How does a binder grip a surface where greasy side chains, bare backbone and charges lie side by side? This site on the bacterial anti-sigma F factor antagonist, built from helices and adjoining loops, poses that problem: covering nonpolar atoms is favorable, but polar groups that lose their water need new partners.

Target sequence: MQIHYETIGNTLVVKLKGELDHHVAERIRVELDEVISNKRSKNLIFDLKDMNFMDSSGIGVIIGRYKSIQKLGGKVAVVQTSNKVDKIFSLAGLYRIISKYETSEDALKCI

The binder is a nanobody of 121 residues, with binding loops CDR1, CDR2 and CDR3. Starting sequence: QVQLVESGGGMVQPGGSLRLSCAASGFTGKNISNSWVRRAPGKGPEWVSTIWVVGDVTGYADSVKGRFTISRDNAKNTLYLQMNSLKPEDTALYYCARLDEGDSGSLTLHWGQGTQVTVSS

Predicted starting complex, target first:
Amino acid sequence: MQIHYETIGNTLVVKLKGELDHHVAERIRVELDEVISNKRSKNLIFDLKDMNFMDSSGIGVIIGRYKSIQKLGGKVAVVQTSNKVDKIFSLAGLYRIISKYETSEDALKCI
Amino acid sequence: QVQLVESGGGMVQPGGSLRLSCAASGFTGKNISNSWVRRAPGKGPEWVSTIWVVGDVTGYADSVKGRFTISRDNAKNTLYLQMNSLKPEDTALYYCARLDEGDSGSLTLHWGQGTQVTVSS
């Protein structure tokens, strides 16, 4: 599981690579919270192009960061979801509160 | 055998209140989210509200925001929808839905049978 960060204005772009499951979820939560706080980011984009697998713990990581960003008055988006991850997010209802875009560039125009 | 049983529907006048319940039984999977969805006469399904178990996050459709409150009681394994300031357009069959993760990591969405809410003078 690898994480890459890019700050564009008030938006943190987080690229998650690999599998996000219960084995790594706690470490990823802590790391994301620290980076979000340190960068003082208002908005968050998850780039999931290289996300191969996600379980309920992974869904929790996404939802937990939505909760944190919402408290700051910001927005959370996801981009480049695979068909598999897209089905998981759709079934879990995440798209009711988190916007989906094709690319980070598209998401940045809207949040 | 898994079951979701909605109750608490009925007839009320505009401005009234109702509390819907959805009792869950027989589930062995990890509960991810719980939702209310409604189907008005002659219309397709409309999402009303979801509570995501992780993070204790709730979401609402704009049409019900401020009037409806979703909640759950873990000890009773029961989902609730408190509906206040009811309007005729809230008339619908209300379903609960539950998303679970099984032992293999598979996701399964379960639906109840629905409970009727009718708001009329």
């Amino acid at each position: 599981m690898q994480i890459h960060y890019e700050t564009i204005g008030n938006t943190l772009v987080v690229k998650l690579k690999g599998e996000l499951d219960h084995h790594v979820a706690e470490r990823i939560r802590v790391e994301l919270d620290e980076v979000i706080s340190n960068k003082r980011s208002k908005n968050l984009i998850f780039d999931l192009k290289d996300m191969n697998f996600m379980d309920s713990s992974g869904i929790g990581v996404i939802i937990g960061r939505y909760k944190s960003i919402q408290k700051l008055g910001g927005k959370v988006a996801v981009v480049q979801t695979s068909n598999k991850v897209d089905k998981i997010f759709s079934l879990a209802g995440l798209y009711r509160i988190i916007s989906k875009y094709e690319t980070s560039e598209d998401a940045l125009k809207c949040i | 055998q898994v079951q979701l049983v909605e109750s608490g529907g009925g007839m009320v006048q505009p401005g009234g209140s109702l509390r819907l319940s959805c009792a869950a039984s027989g589930f062995t999977g990890k509960n991810i989210s719980n939702s209310w969805v409604r189907r008005a006469p002659g219309k397709g399904p409309e999402w009303v509200s979801t509570i995501w178990v992780v993070g204790d996050v709730t979401g609402y459709a704009d049409s019900v925001k401020g009037r409806f409150t979703i909640s759950r009681d873990n000890a009773k394994n029961t989902l609730y929808l408190q509906m206040n300031s009811l309007k005729p357009e809230d008339t619908a069959l209300y379903y609960c839905a539950r998303l679970d993760e099984g032992d293999s990591g598979s996701l399964t969405l379960h639906w109840g049978q629905g409970t009727q809410v009718t708001v009329s003078s």

Every structure and binding outcome here is computed; nothing is measured. Numbering is sequential along each chain, and residues belong to the binder unless marked as the target's. Each round starts from, and is compared with, the best design so far.

## Round 1: E101Q

E101 in CDR3 hydrogen-bonds to the side chain and backbone of target S56, close to the like charge of target D55. How would affinity compare with E101Q?

Result: Predicted affinity is lower. Glutamine keeps the hydrogen bonds and rests against target D55 without the repulsion, so the contacts do not explain the loss.

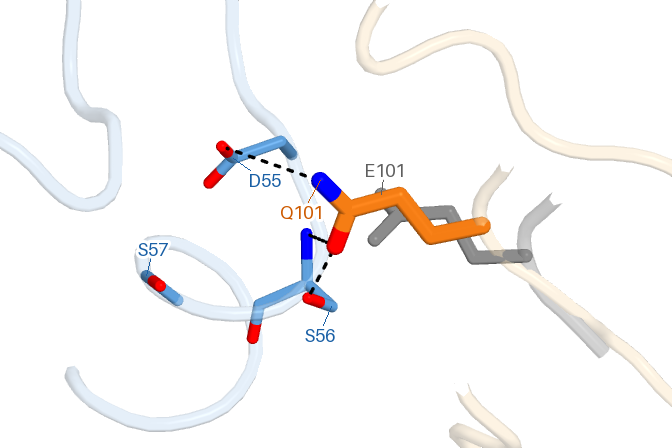
E101Q beside target D55, S56 and S57, with the old side chain gray, the new one orange and target residues blue. Each close-up shows one of several predicted models, with close polar atoms joined by dashes; the text counts only contacts that most of the models share.

## Round 2: N34M

N34 in CDR1 has no lasting contact with the target. Is N34M an upgrade?

Result: No, more of a predicted sidegrade, and it is not kept. Methionine does not engage the target either.

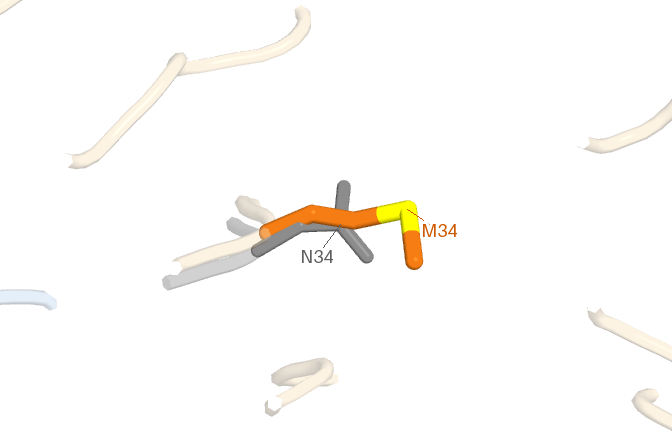
N34M, with no target residue close enough to draw.

## Round 3: W52Y and L107D

W52 in CDR2 lies against target I63, G93 and I97 and hydrogen-bonds to the backbone of target A92. L107 in CDR3 touches target I88 and L91. Are W52Y and L107D together likely to harm binding?

Result: Yes, the predicted harm is large, and no reliable binding arrangement emerges. Shrinking the ring and placing a charge against nonpolar residues could each be responsible.

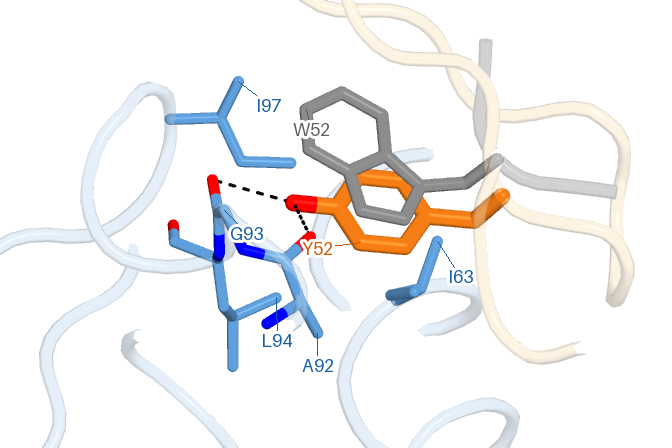
W52Y among target I63, A92, G93, L94 and I97.

## Round 4: L99Q

L99 in CDR3 sits against target L91 and A92. Imagine a version differing only by L99Q: how would its affinity compare?

Result: Computed affinity is lower. Glutamine only grazes target L91, and binder L109 loses its hold on that residue. A polar amide probably suits this greasy patch poorly.

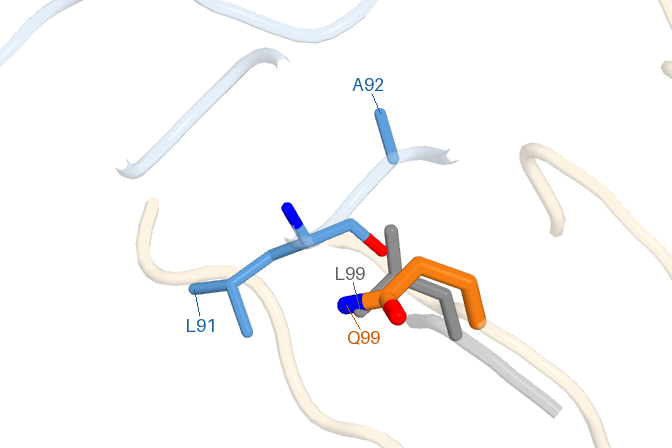
L99Q beside target L91 and A92.

## Round 5: G59Y and L109F

G59 in CDR2 brushes target I97, while L109 in CDR3 rests on target L91. Is G59Y with L109F an upgrade?

Result: No, a large predicted downgrade. Tyrosine reaches target R96 and I97, and phenylalanine stays on target L91. The rings may crowd the interface, but neither edit is tested alone.

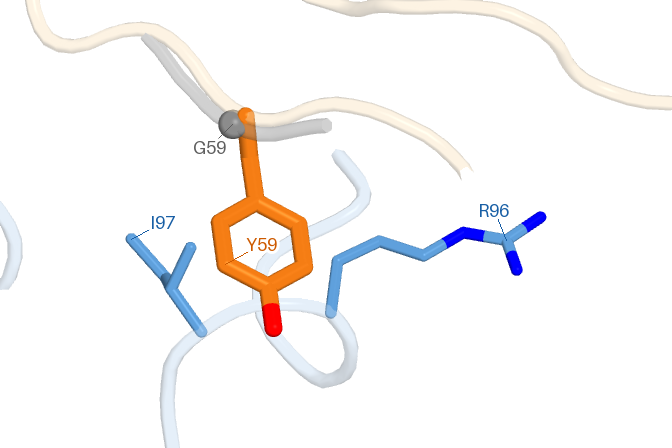
G59Y beside target R96 and I97.

## Round 6: V54I and L99I

V54 in CDR2 covers target G60, and L99 meets target L91 and A92. Is combining V54I and L99I likely to hurt binding?

Result: Yes, harm is predicted. I54 still covers target G60, but I99 loses target A92. Branching nearer the backbone may fit position 99 less well, though either edit could be at fault.

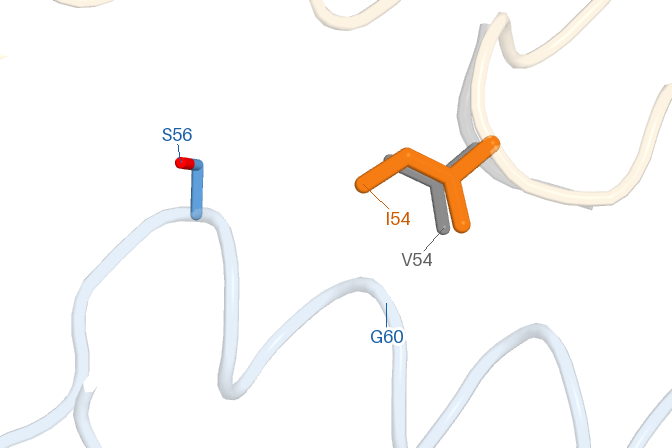
V54I near target S56 and G60.

## Round 7: L107F

L107 lies against target I88 and L91. What would L107F do to affinity?

Result: Predicted affinity rises, and L107F is carried forward. The ring keeps target I88 and trades target L91 for D55 and I59, while binder V54 also gains target I59. A broader nonpolar face probably fills this space better.

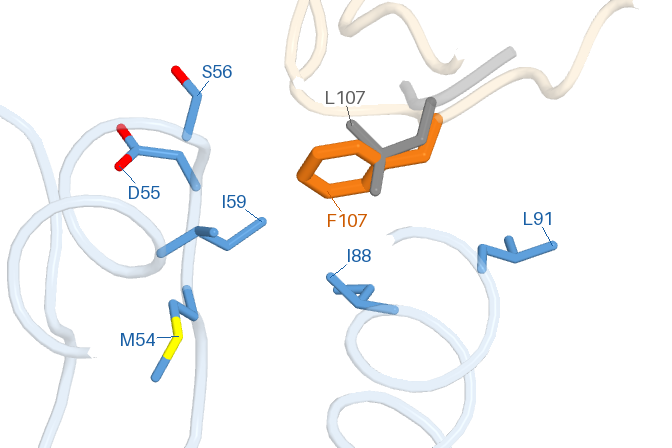
L107F among target M54, D55, S56, I59, I88 and L91.

## Round 8: L109M

L109 now only grazes target L91. Is L109M an upgrade?

Result: No, a computed sidegrade, so leucine stays. Methionine makes the same light contact, suggesting that another flexible, nonpolar chain is tolerated.

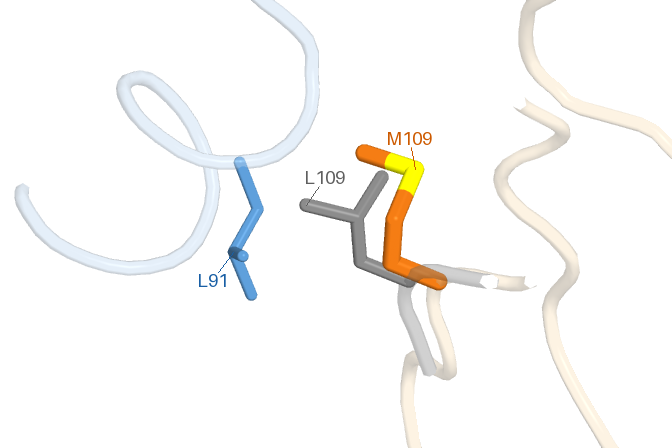
L109M beside target L91.

## Round 9: G105P

G105 in CDR3 makes no consistent target contact. Is G105P likely to harm binding?

Result: No, it is predicted to help, and it joins L107F in the best design so far. Proline settles against target F53 and D55. Its ring may also stiffen the loop, reducing the cost of ordering it.

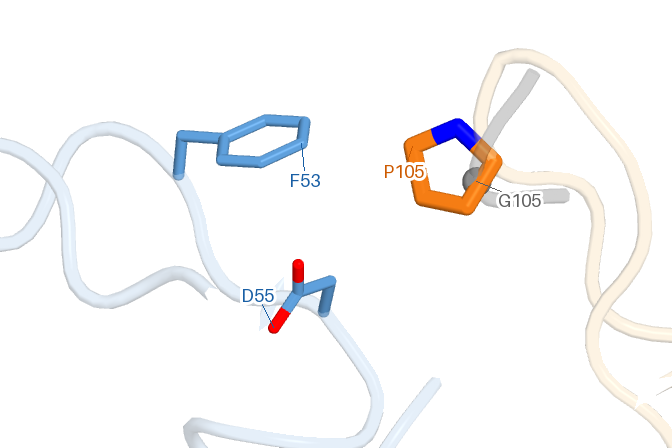
G105P beside target F53 and D55.

## Round 10: L109S

L109 still brushes target L91. How would a version with L109S compare in affinity?

Result: Modelled affinity is lower. Serine brushes the same residue, but binder K30, V54 and D56 lose contacts with target S56, I59 and K67, respectively. Since methionine is tolerated, nonpolar bulk here may support the loop.

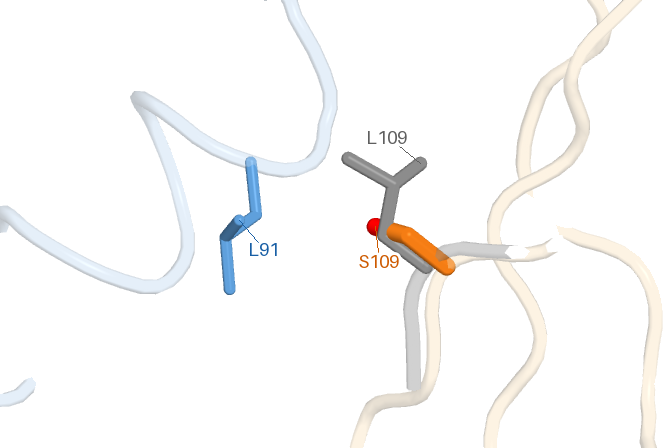
L109S beside target L91.

## Round 11: S33G

S33 in CDR1 lightly touches target A92. Is S33G an upgrade?

Result: No, a predicted downgrade. That touch disappears, as do binder D56's salt bridge and backbone hydrogen bond to target K67, which bonds to binder G55 instead. Glycine may leave CDR1 too flexible.

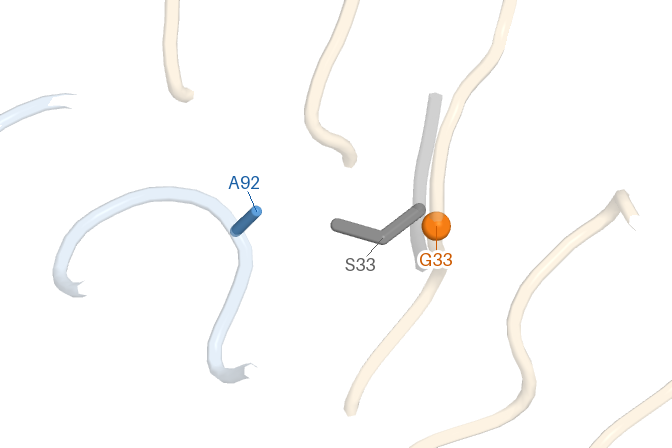
S33G near target A92.

## Round 12: I32L

I32 in CDR1 nestles against target S56 and I59. Is I32L likely to be harmful?

Result: Yes, binding is expected to weaken. Leucine keeps target S56, but both it and binder V54 lose target I59. The two side chains are the same size, so shape probably matters.

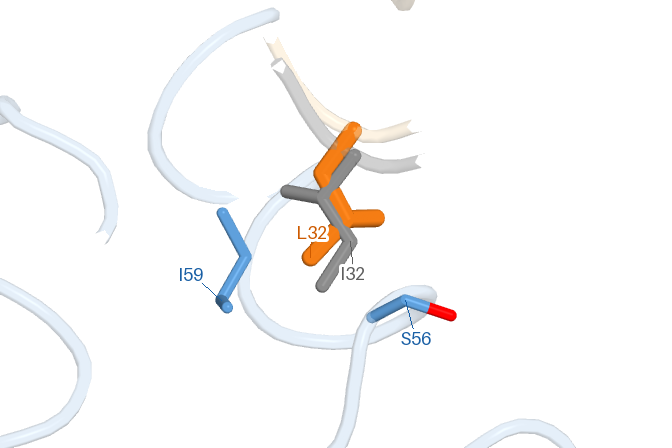
I32L beside target S56 and I59.

## Round 13: N34M

N34 still has no stable target contact. How would N34M affect affinity with F107 and P105 present?

Result: Predicted affinity is now lower. Methionine stays off the target, yet binder I32 and V54 lose target I59, and binder W52 loses target L94. Given round 2, the effect seems indirect and dependent on the surrounding design.

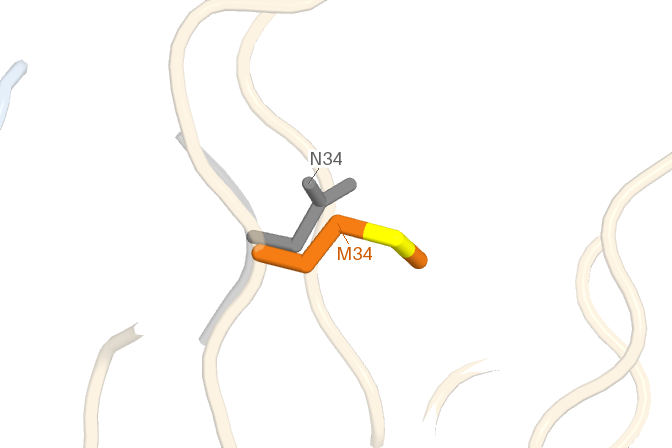
N34M, with no target residue within drawing range.

## Round 14: I32N and V57L

I32 meets target S56 and I59, while V57 in CDR2 sits against target I63, Y66 and K67. Is I32N with V57L an upgrade?

Result: No, a large computed downgrade, with no dependable placement of the binder. Added polarity at 32 or altered shape at 57 could each spoil a close fit.

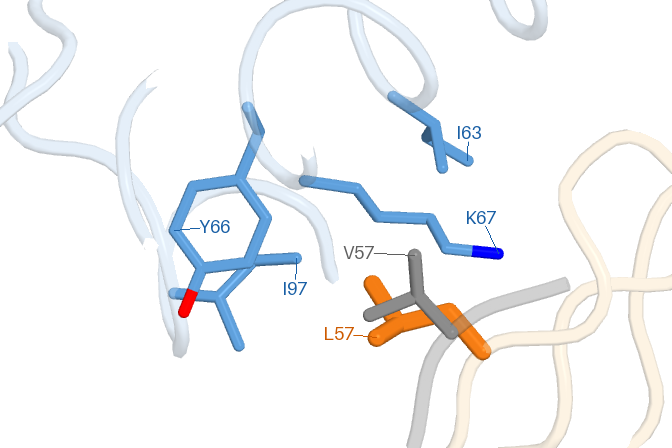
V57L among target I63, Y66, K67 and I97.

## Round 15: E101Q

E101 still hydrogen-bonds to target S56 near target D55. Is E101Q likely to harm this design's binding?

Result: No, it is predicted to be neutral, and glutamate stays. Glutamine preserves the local hydrogen bonds, but binder K30 and D56 lose their bonds to target S56 and K67, respectively. Removing the charge helps in neither design tested.

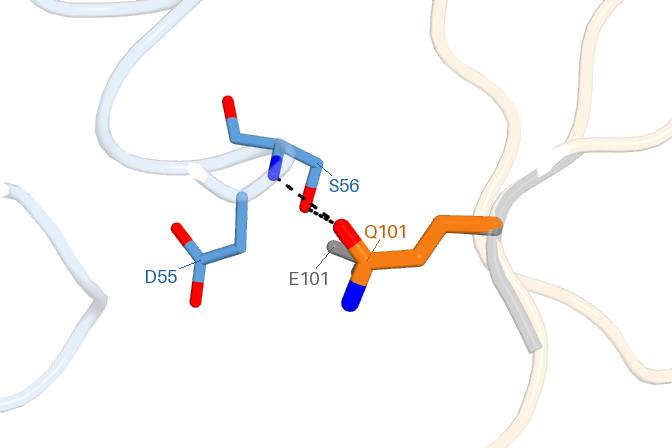
E101Q beside target D55 and S56.

## Round 16: V57W and L99I

V57 touches target I63, Y66 and K67, and L99 covers target L91 and A92. Imagine making both V57W and L99I: how would affinity compare?

Result: Computed affinity is far lower. Tryptophan keeps valine's partners, I99 only skims leucine's, and binder D56 loses its salt bridge. L99I appears in round 6 too, which makes it suspect, but the bulky ring may share the blame.

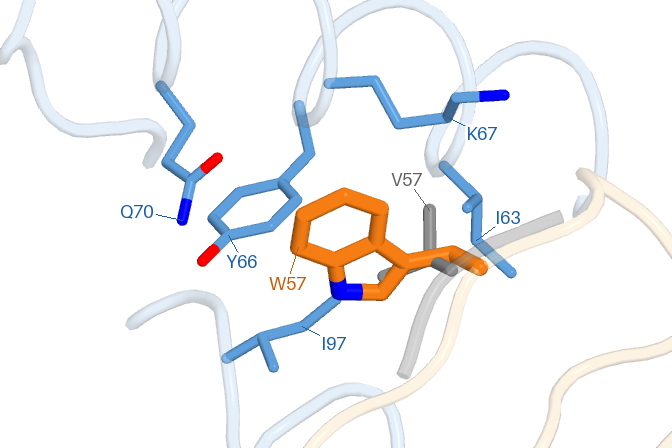
V57W among target I63, Y66, K67, Q70 and I97.

## Round 17: S33W and L109V

S33 just reaches target A92, as L109 does target L91. Is S33W with L109V an upgrade?

Result: No, a predicted downgrade. Tryptophan lies on target A92 and hydrogen-bonds to the backbone of target L91, valine keeps a faint contact, and CDR2 contacts shift. The shorter chain at 109 or strain from the ring might outweigh the gains.

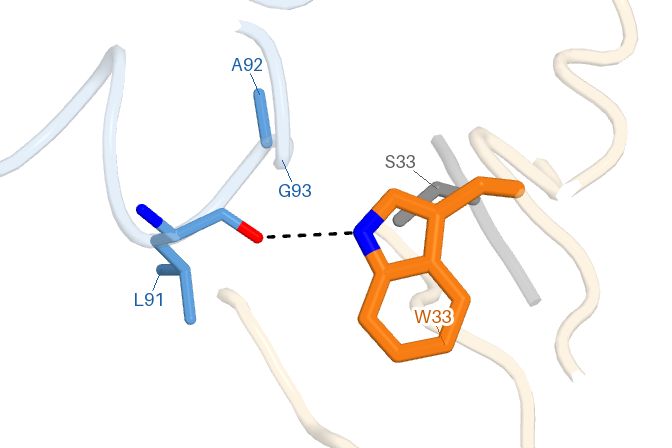
S33W beside target L91, A92 and G93.

## Round 18: G55Y

G55 in CDR2 skims target G60, I63 and K67. Is G55Y likely to hurt binding?

Result: No, the prediction is neutral, and the edit is not kept. Tyrosine covers target G64 and K67, and its backbone hydrogen-bonds to the latter. Binder D56 loses its bonds to that lysine, perhaps cancelling the gain.

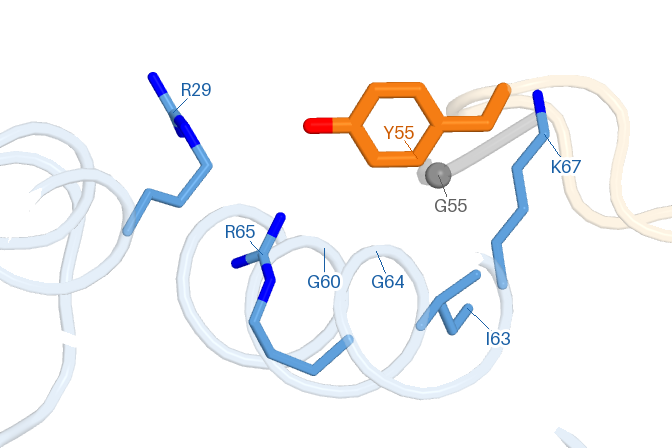
G55Y among target R29, G60, I63, G64, R65 and K67.

## Round 19: S33R and G55E

S33 grazes target A92, and G55 grazes target G60, I63 and K67. How would affinity compare with both S33R and G55E?

Result: Predicted affinity is higher, and both edits are kept. R33 rests on target A92 and hydrogen-bonds to the backbone of target L91. E55 forms a salt bridge with target R29, lies along target G60, I63 and G64, and bonds through its backbone to target K67. These long chains plausibly cover surface while satisfying polar partners, outweighing contacts lost by binder I32 and V54. Neither edit can be credited alone.

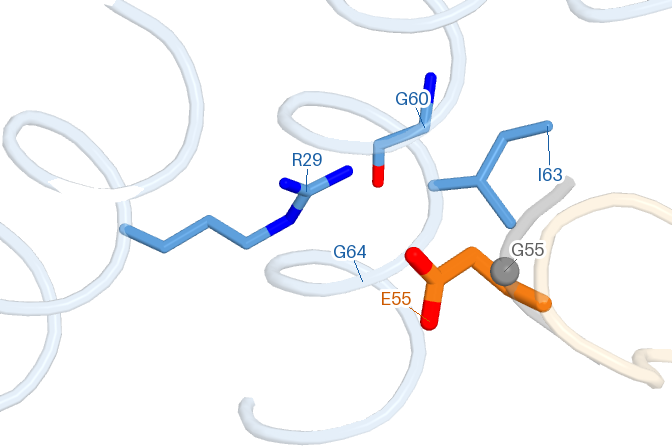
G55E among target R29, G60, I63 and G64.

## Which design ranks highest?

The design carrying S33R, G55E, G105P and L107F is predicted to bind far better than the start, with a confidently modelled interface.

Final sequence: QVQLVESGGGMVQPGGSLRLSCAASGFTGKNIRNSWVRRAPGKGPEWVSTIWVVEDVTGYADSVKGRFTISRDNAKNTLYLQMNSLKPEDTALYYCARLDEGDSPSFTLHWGQGTQVTVSS

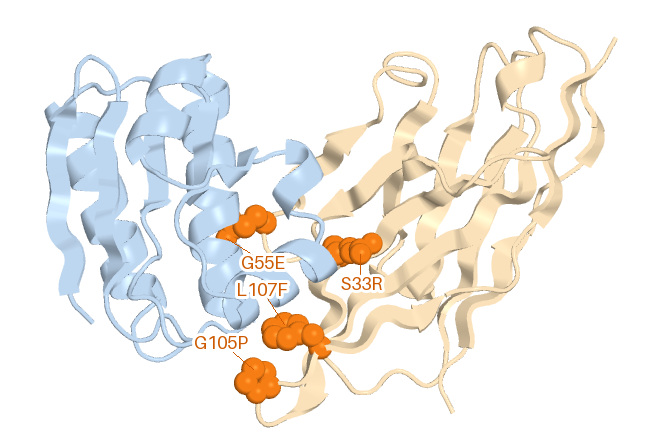
The final complex, with the target pale blue, the binder pale orange and side chains that differ from the start as orange spheres.

## What does this target want from a binder?

The predictions favor a closely fitted nonpolar center. Binder W52 lies against target I63, G93, L94, R96 and I97; compact V57 against target I63, Y66 and K67; and L99 against target L91 and A92. Framework W47 adds contact with target R96. Single edits support an aromatic ring at 107, proline at 105, isoleucine over leucine at 32, and leucine or methionine at 109.

Around that center, they favor polar groups with partners: K30 and E101 bonding to target S56 and, as a pair, arginine at 33 reaching the target backbone and glutamate at 55 meeting target R29.

They disfavor glutamine at 99, serine at 109, glycine at 33 and, in the later design, methionine at 34. Combined edits also caution, less conclusively, against shrinking W52, placing polar residues at 32 or 107, using isoleucine at 99, or adding rings at 57, 59 or 109. Added contact alone does not ensure better predicted binding, so each edit needs judging by its effect on the whole interface.